# A nanobody on a DUF2190 protein: reading an interface mutation by mutation

The target is a DUF2190 family protein from *Bilophila wadsworthia*, a bacterium of the human gut. The sequence may be one domain of it.

Target sequence: MAQNFKQCGDILQYTNTGSADVASEELIVFGALAGVALADIPAGGTGSVQISGVFALPKKADDAPTQGQALYWNATDKVVTVSDSVTVSEVKTEFPRIGKAAYAAAGSDTVVEVLLN

The binder is a nanobody, a single antibody domain that mainly uses three loops, CDR1 to CDR3, to hold its target.

Starting nanobody: QVKLEESGGGLVQAGGSLRLSCAASGSISRIIYVGWFRQAPGKEREFVADIYWRSGSTYYADSVKGRFTIYRDNYKNTVYLQMNSLKPEDTAVYYCNALPYAGFKQYWGQGTQVTVSS

This is the structural model for those sequences.
């Protein structure tokens, strides 16, 4: 094992600097990372987030990703989408990429299995 | 537990209108969306329309854009689908679907039949 090895990097400690609590199983985007909270993380608190693996997350209805397709996070509506942005009244909002579809999902499915990062 | 009950289906002539209702009961604390899917005999269940709770945004399948309108009544925990200019192709069982944030477990109603005669 290399002498500069520190950890496997599947789970990171995350400090919730926001004013709202983070619920267990909630997706968090921080910098270029997406992670799923492994327990509730109160505002101002620190907790574990998993940044690797496959998670079932809510999917924008009617999106039908194919296996391996890039997936993005709409933080306002709290859904995974195949679209990297939305434009409303000429204002473009970009969505961060959070991973890829581990398996295809049908438009009628309400979740997609996301391979994080 | 969350229960969804659809109503308002029936038989209507082509060009007519119906309004479907989806009443939610039970413990729904946080909703991502409520929407409608439909399934005709021998076909896959397909998306019709939904409304997102946080933003109020609505989305429609291309086949119903301009004819159907989804909206909600926050005081009654009810979502409506106004269906105008109905076509025989709209004949299906219509299912209400809700996705709450906690646990991401979807809930489905039992369905309401809409039959559009030519």
């Amino acid at each position: 094992m290399a002498q500069n090895f520190k950890q496997c990097g599947d789970i990171l400690q995350y400090t919730n600097t926001g004013s709202a609590d983070v619920a267990s199983e909630e997706l968090i985007v921080f910098g270029a990372l997406a992670g799923v909270a492994l327990a509730d993380i109160p505002a101002g608190g620190t907790g574990s987030v998993q940044i690797s693996g496959v998670f079932a997350l809510p999917k924008k209805a009617d999106d039908a990703p194919t296996q391996g397709q890039a997936l993005y996070w709409n933080a306002t509506d709290k859904v995974v989408t195949v679209s990297d942005s939305v434009t409303v009244s000429e204002v473009k909002t970009e969505f961060p990429r959070i991973g890829k579809a581990a398996y295809a999902a049908a438009g009628s499915d309400t979740v997609v299995e996301v391979l994080l990062n | 537990q969350v229960k969804l009950e659809e109503s308002g289906g029936g038989l209507v002539q082509a060009g007519g209108s119906l309004r479907l209702s989806c009443a939610a009961s039970g413990s729904i604390s946080r909703i991502i969306y409520v929407g409608w899917f439909r399934q005709a005999p021998g076909k896959e269940r397909e998306f019709v329309a939904d409304i997102y709770w946080r933003s109020g945004s609505t989305y429609y399948a291309d086949s119903v854009k301009g004819r159907f309108t989804i909206y909600r009544d926050n005081y009654k925990n009810t979502v409506y689908l106004q269906m105008n200019s109905l076509k025989p192709e709209d004949t299906a069982v219509y299912y209400c679907n809700a996705l709450p944030y906690a646990g991401f477990k979807q809930y489905w109603g039992q369905g309401t039949q809409v039959t559009v005669s030519s």

All structures and outcomes here are computed, not measured: each effect is read from how a structure prediction model scores the interface, and no experiment has confirmed it.

In the starting model, CDR3 covers a largely nonpolar patch of the target. Binder F104 rests on target L57 and P58, L99 on P58 and T110, and Y101 on E26 and K78, while Q106 hydrogen-bonds to T110. From CDR1, I32 sits against P58, and R30 lies near K78, which has the same charge. In CDR2, Y52 reaches A61, D77 and V79, R54 lies on T76, S55 bonds to D77, and Y59 rests on K60. Two framework residues join in: F37 at S108, and F47 at A61 and D62.

## 1. F to L at position 104, Q to D at position 106

Both mutations are in CDR3. The predicted effect is positive, and this candidate becomes the working design. F104 touched target L57 and P58; L104 touches both and adds A56 and V111. D106 keeps the hydrogen bond and contact that Q106 had with T110. A plausible reason is that leucine, smaller but still nonpolar, fits among these nonpolar neighbors, though the two mutations were not separated.

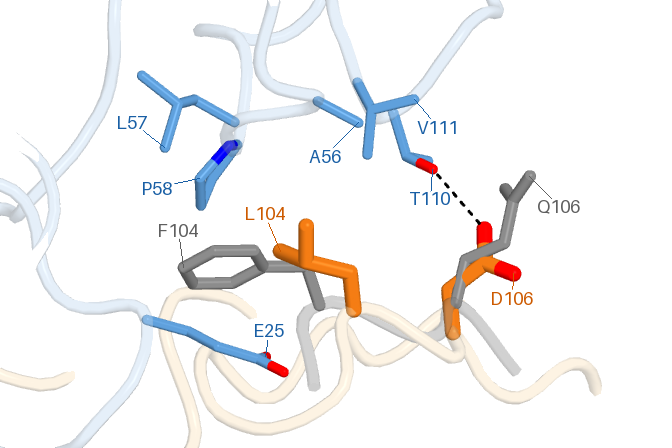
F to L at position 104 and Q to D at position 106, near target A56, L57, P58, V111 and T110; old side chains are gray, new ones orange and target residues blue. Here and below, any dashes link polar atoms that lie close in one sampled model; the text goes by what most predictions agree on, which may be fewer bonds.

## 2. Y to R at position 59, L to V at position 104

One mutation is in CDR2, the other in CDR3. Computed binding goes down sharply, so the working design stays. Y59 lay on target K60, and L104 on A56, L57, P58 and V111. The model finds no reliable placement for the candidate, so its new contacts can't be read. Arginine would bring a positive charge toward K60, also positive, which may contribute.

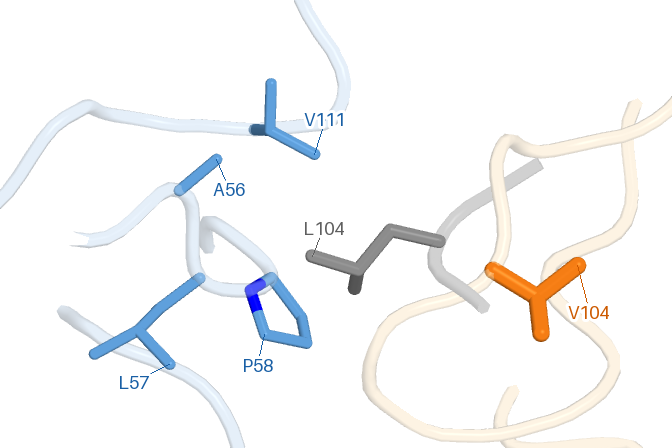
L to V at position 104, laid onto the earlier design's pose, with target A56, L57, P58 and V111.

## 3. Y to E at position 33, S to G at position 57

These mutations fall in CDR1 and CDR2. Predicted affinity is far lower, and the working design is kept. Y33 only grazed target K59 and T110, and S57 had no lasting contact with the target. The candidate again has no dependable pose. Such slight contacts don't explain so large a loss, particularly as glutamate's negative charge could in principle suit K59.

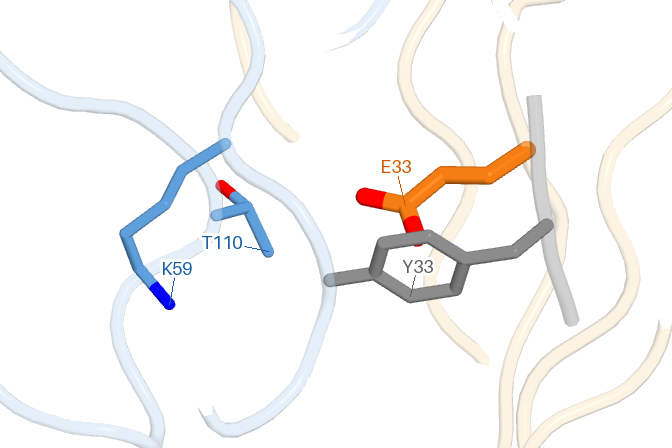
Y to E at position 33, with target K59 and T110.

## 4. R to L at position 54, S to N at position 55

These neighbors are both in CDR2. The predicted effect is strongly negative, and the working design does not change. R54's side chain hydrogen-bonded to the backbone of target T76, and S55 bonded to D77. With the mutations, the model can't place the binder with confidence. Leucine's side chain cannot hydrogen-bond, which may be part of the cause; asparagine's can, so its share is unclear.

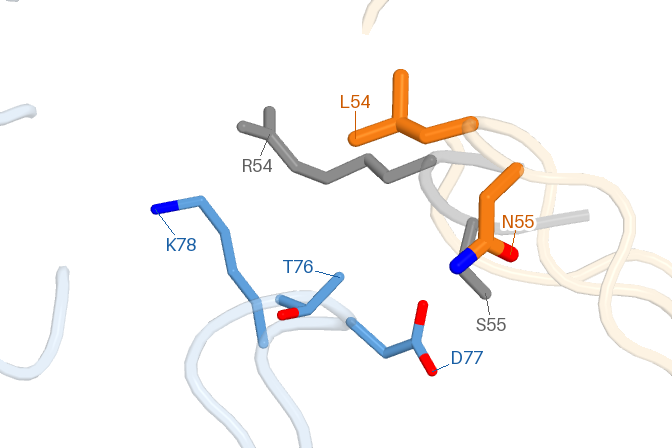
R to L at position 54 and S to N at position 55, laid onto the earlier design's pose, with target T76, D77 and K78.

## 5. Y to L at position 101, D to Y at position 106

Both mutations are in CDR3. Computed binding goes down, and the working design stands. L101 keeps Y101's contact with target K78. Y106 gains contacts with P58 and V111, still touches T110, and now bonds to that residue's backbone. The whole pose shifts, however: I32 leaves P58, L99 leaves T110 and L104 leaves A56, while R54 gains T76 and W108 gains T110. Perhaps the bulkier tyrosine at 106 disturbs its neighbors, but the pair can't be untangled.

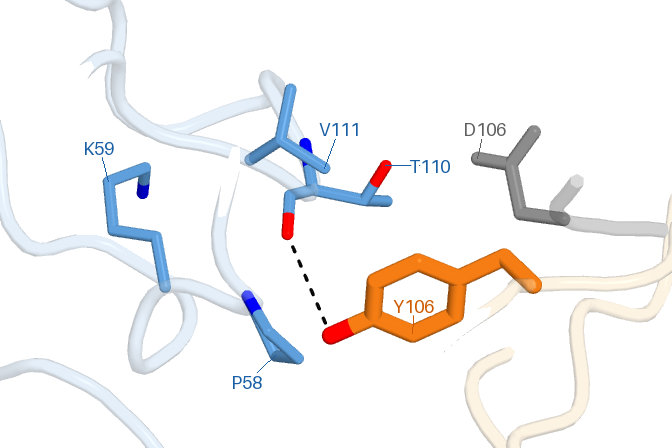
D to Y at position 106, with target P58, K59, T110 and V111.

## 6. A to P at position 102

This single mutation is in CDR3. Predicted affinity is higher, and the candidate becomes the working design. A102 had no steady contact with the target, whereas P102 lies against E25 and E26. Proline is larger than alanine and more rigid, which may help it fill this spot. With nothing else changed, the predicted gain belongs to this mutation.

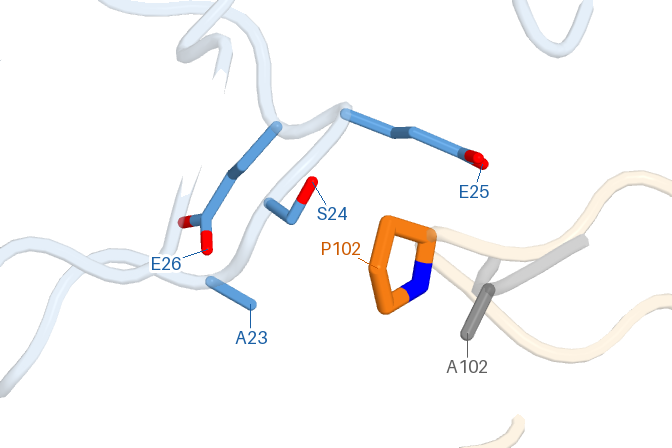
A to P at position 102, with target A23, S24, E25 and E26.

## 7. L to Q at position 99, P to V at position 100

The mutations are adjacent in CDR3. The predicted effect is positive, and the working design now carries both. L99 touched target P58 and T110. Q99 still touches P58, and its side chain hydrogen-bonds to T110, both side chain and backbone. Position 100 has no steady contact before or after. I32 gains K78, while Y52 loses a bond to the backbone of A61 and S55 loses its backbone bond to D77. Glutamine's polar end probably suits T110 better than leucine, though V100's part is unknown.

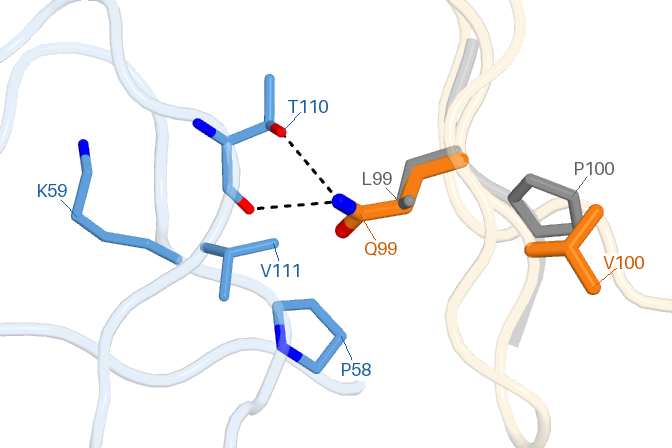
L to Q at position 99 and P to V at position 100, with target P58, K59, T110 and V111.

## 8. Y to K at position 33, P to V at position 102

The first mutation is in CDR1, the second in CDR3. Computed binding goes down by a large margin, and the working design remains. Y33 brushed target T110; K33 brushes K59 and A61 instead. P102 sat firmly on E25 and E26, but V102 only skims A23, S24 and E25. I32 also loses K78 and L104 loses V111, against new contacts from Q99 to T110 and from the backbone of G103 to E25. The weaker hold at 102 may matter, but K33 changed too.

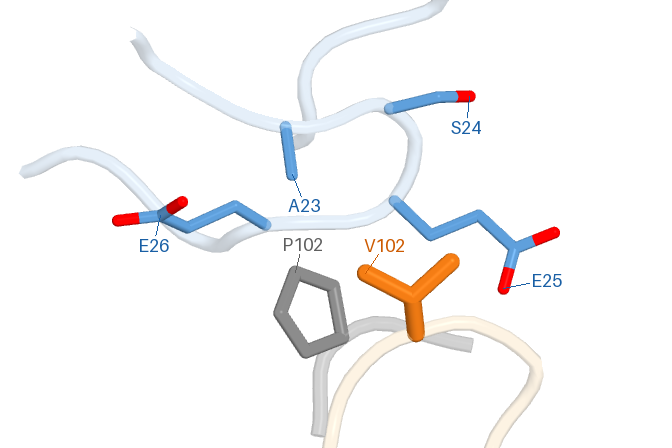
P to V at position 102, with target A23, S24, E25 and E26.

## 9. Y to V at position 101

This single mutation is in CDR3. Predicted affinity is much lower, so the working design is unchanged. Y101 lay against target E26, P58, W73 and K78, with its side chain bonded to the backbone of L27. V101 only grazes P58 and K78, and P102 loses E26. Valine has neither the aromatic ring nor the hydroxyl, which likely explains the loss.

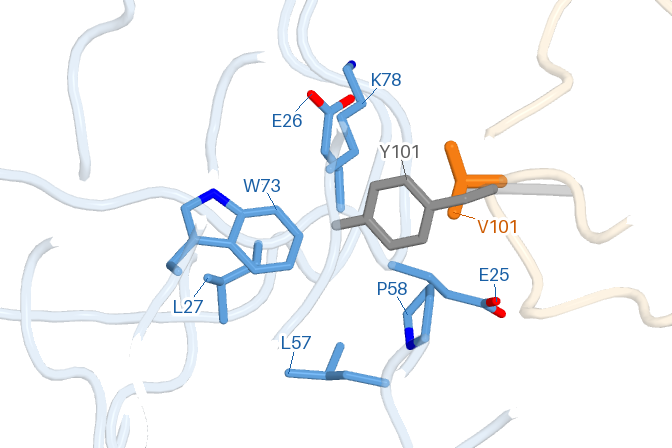
Y to V at position 101, with target E25, E26, L27, L57, P58, W73 and K78.

## 10. I to N at position 32, S to N at position 57

These mutations are in CDR1 and CDR2. The predicted effect is negative, and the working design stays in place. I32 rested on target P58 and K78; N32 barely reaches them or D77. N57 gains a hydrogen bond to D77, Y59 also bonds there, and S55 touches T76. Meanwhile Y101 loses W73, K78 and its bond to L27. Swapping a nonpolar side chain for a polar one beside P58 may cost more than the new bonds return.

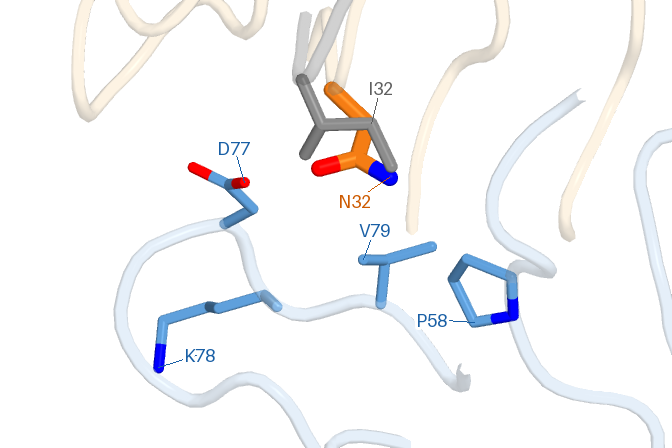
I to N at position 32, with target P58, D77, K78 and V79.

## 11. Y to R at position 33, R to E at position 54

Again the mutations are in CDR1 and CDR2. Computed binding goes up, and this candidate is the new working design. Y33 only brushed target T110, but R33's side chain bonds to the backbone of both K59 and T110. R54 skimmed T76 and K78; E54 settles on T76. F37 gains T110 and P102 gains A23, while Y101 loses E26. Arginine's long side chain, with several hydrogen-bonding groups, may account for the new bonds, but E54 could share the credit.

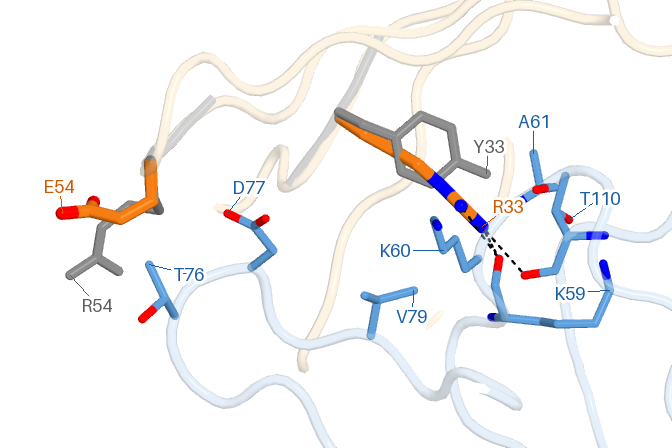
Y to R at position 33 and R to E at position 54, with target K59, K60, A61, T76, D77, V79 and T110.

## 12. Y to R at position 52, S to A at position 57

Both mutations are in CDR2. Predicted affinity falls far below that of the working design, which is kept. Y52 lay on target D77 and V79. R52 moves to A61 and T110 and bonds to the backbone of S108 and D109, while A57 barely touches A61. The pose shifts: R33 loses both backbone bonds and I32 loses K78, though Y59 gains bonds to D62. Arginine has no aromatic ring to rest on V79, which may be why the old arrangement is lost.

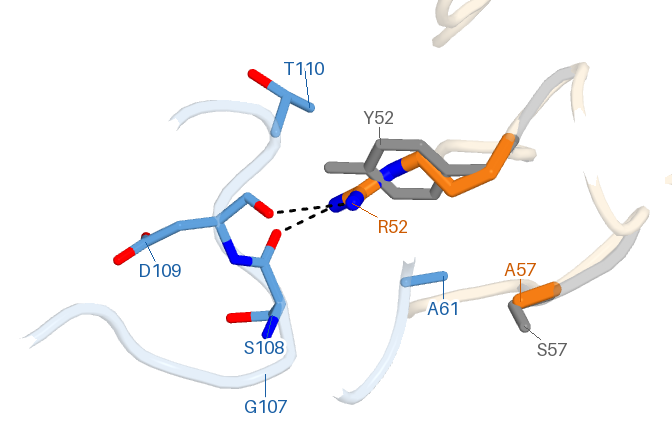
Y to R at position 52 and S to A at position 57, with the old binder laid onto the new pose, near target A61, G107, S108, D109 and T110.

## 13. Y to F at position 52, Y to S at position 59

Both mutations are in CDR2. Computed binding is essentially unchanged, and the working design is retained. F52 touches target D77 and V79 just as Y52 did. S59 barely reaches K60, where Y59 lay firmly, and E54 loses T76. Phenylalanine keeps the aromatic ring and lacks only the hydroxyl, which fits the unchanged contacts at 52.

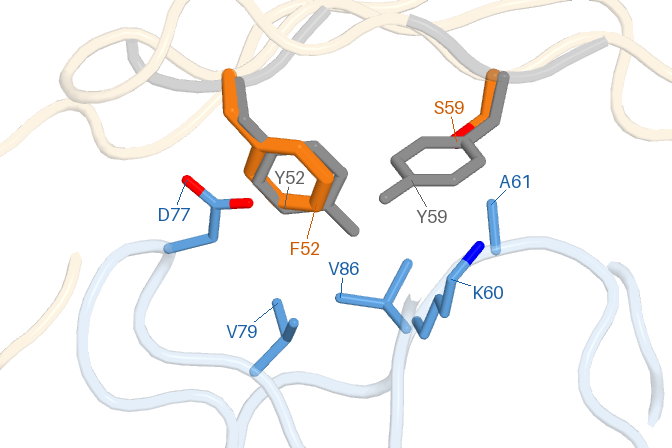
Y to F at position 52 and Y to S at position 59, with target K60, A61, D77, V79 and V86.

## 14. Y to F at position 52, L to V at position 104

One mutation is in CDR2, the other in CDR3. The predicted effect is close to neutral, and the working design holds. F52 again keeps target D77 and V79. V104 keeps only P58 of the four residues L104 touched, the others being A56, L57 and V111. Y101 trades L57 for E26, and P102 trades A23 for E25. These swaps may offset valine's smaller reach.

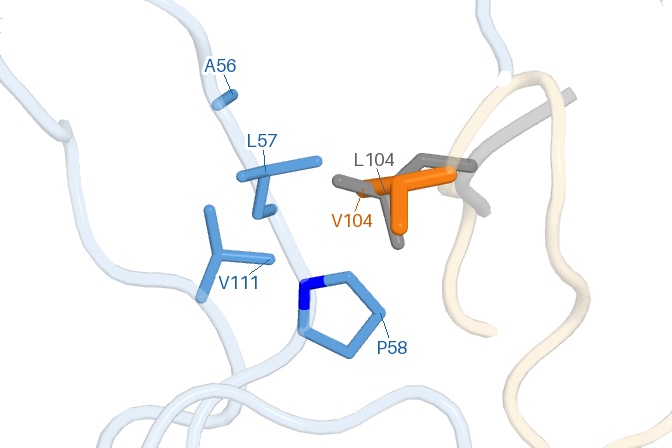
L to V at position 104, with target A56, L57, P58 and V111.

## 15. R to K at position 33, N to F at position 97

The mutations are in CDR1 and CDR3. Computed binding goes down steeply, and the working design is not replaced. R33 bonded to the backbone of target K59 and T110; K33 keeps only the K59 bond. F97 lies on T110, which N97 merely brushed. The backbone of G103 gains a bond to E25, but Y101 loses L57 and P102 loses A23. Lysine has fewer hydrogen-bonding groups than arginine, a possible factor, though bulky F97 may also be at fault.

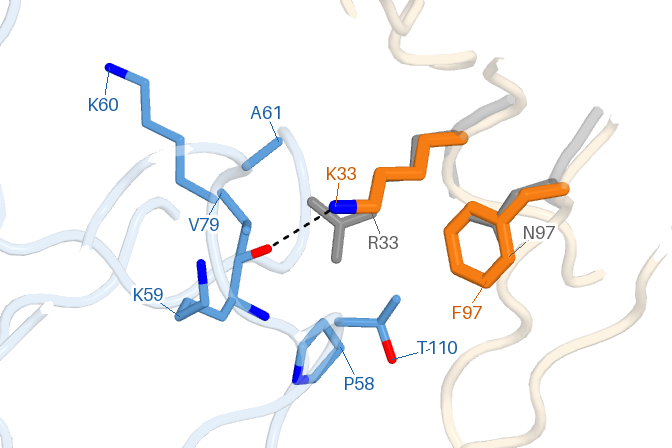
R to K at position 33 and N to F at position 97, with target P58, K59, K60, A61, V79 and T110.

## 16. Y to N at position 101, L to Y at position 104

Both mutations are in CDR3. The predicted effect is strongly negative, and the working design is left as it was. Y101 touched target L57, P58, W73 and K78 and bonded to the backbone of E25 and L27; N101 holds nothing steadily. Y104 keeps L57 and P58, adds E26 and bonds to the backbone of L27, but gives up A56 and V111. E54 gains a salt bridge with K78, yet I32 loses P58 and K78. Small, polar asparagine probably can't replace tyrosine's broad contact.

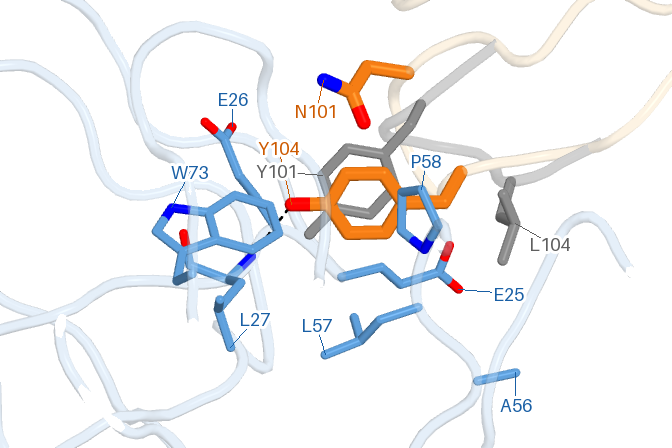
Y to N at position 101 and L to Y at position 104, with target E25, E26, L27, A56, L57, P58 and W73.

## The best design

The best design overall is the candidate from section 11, predicted to bind far better than the start. It differs at seven positions: R33, E54, Q99, V100, P102, L104 and D106.

Final sequence: QVKLEESGGGLVQAGGSLRLSCAASGSISRIIRVGWFRQAPGKEREFVADIYWESGSTYYADSVKGRFTIYRDNYKNTVYLQMNSLKPEDTAVYYCNAQVYPGLKDYWGQGTQVTVSS

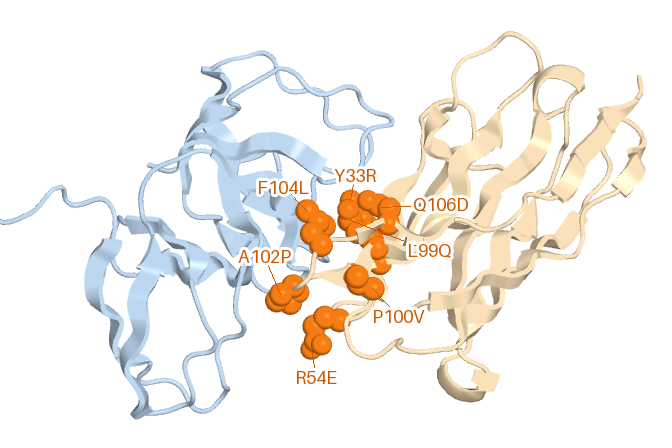
The whole final complex, with the target pale blue, the binder pale orange, and the side chains that differ from the start shown as orange spheres.

## What this target wants from a binder

The predictions favor a nonpolar CDR3 core on the patch around target L57 and P58. Position 101 is the clearest case: tyrosine is preferred, and valine alone costs a great deal. Leucine suits 104, where valine looks tolerable in one pairing. Proline at 102 is a clear gain over alanine. At 32, a nonpolar side chain seems better than asparagine.

Around that core, polar side chains do well at T110: Q99, D106 and R33 all bond there. At 33, the candidates with glutamate or lysine fared badly, but always alongside another mutation. Position 52 appears to need an aromatic ring, not its hydroxyl. Glutamate at 54 came in with R33, so its own value is uncertain, though its charge suits nearby K78. Position 59 tolerates serine in one pairing, so its contact with K60 seems dispensable.

The predictions advise against shrinking Y101, putting arginine at 52, or disturbing S57, whose three replacements all came in losing pairs. F37 and F47 also touch the target, but neither was varied, so their importance remains open.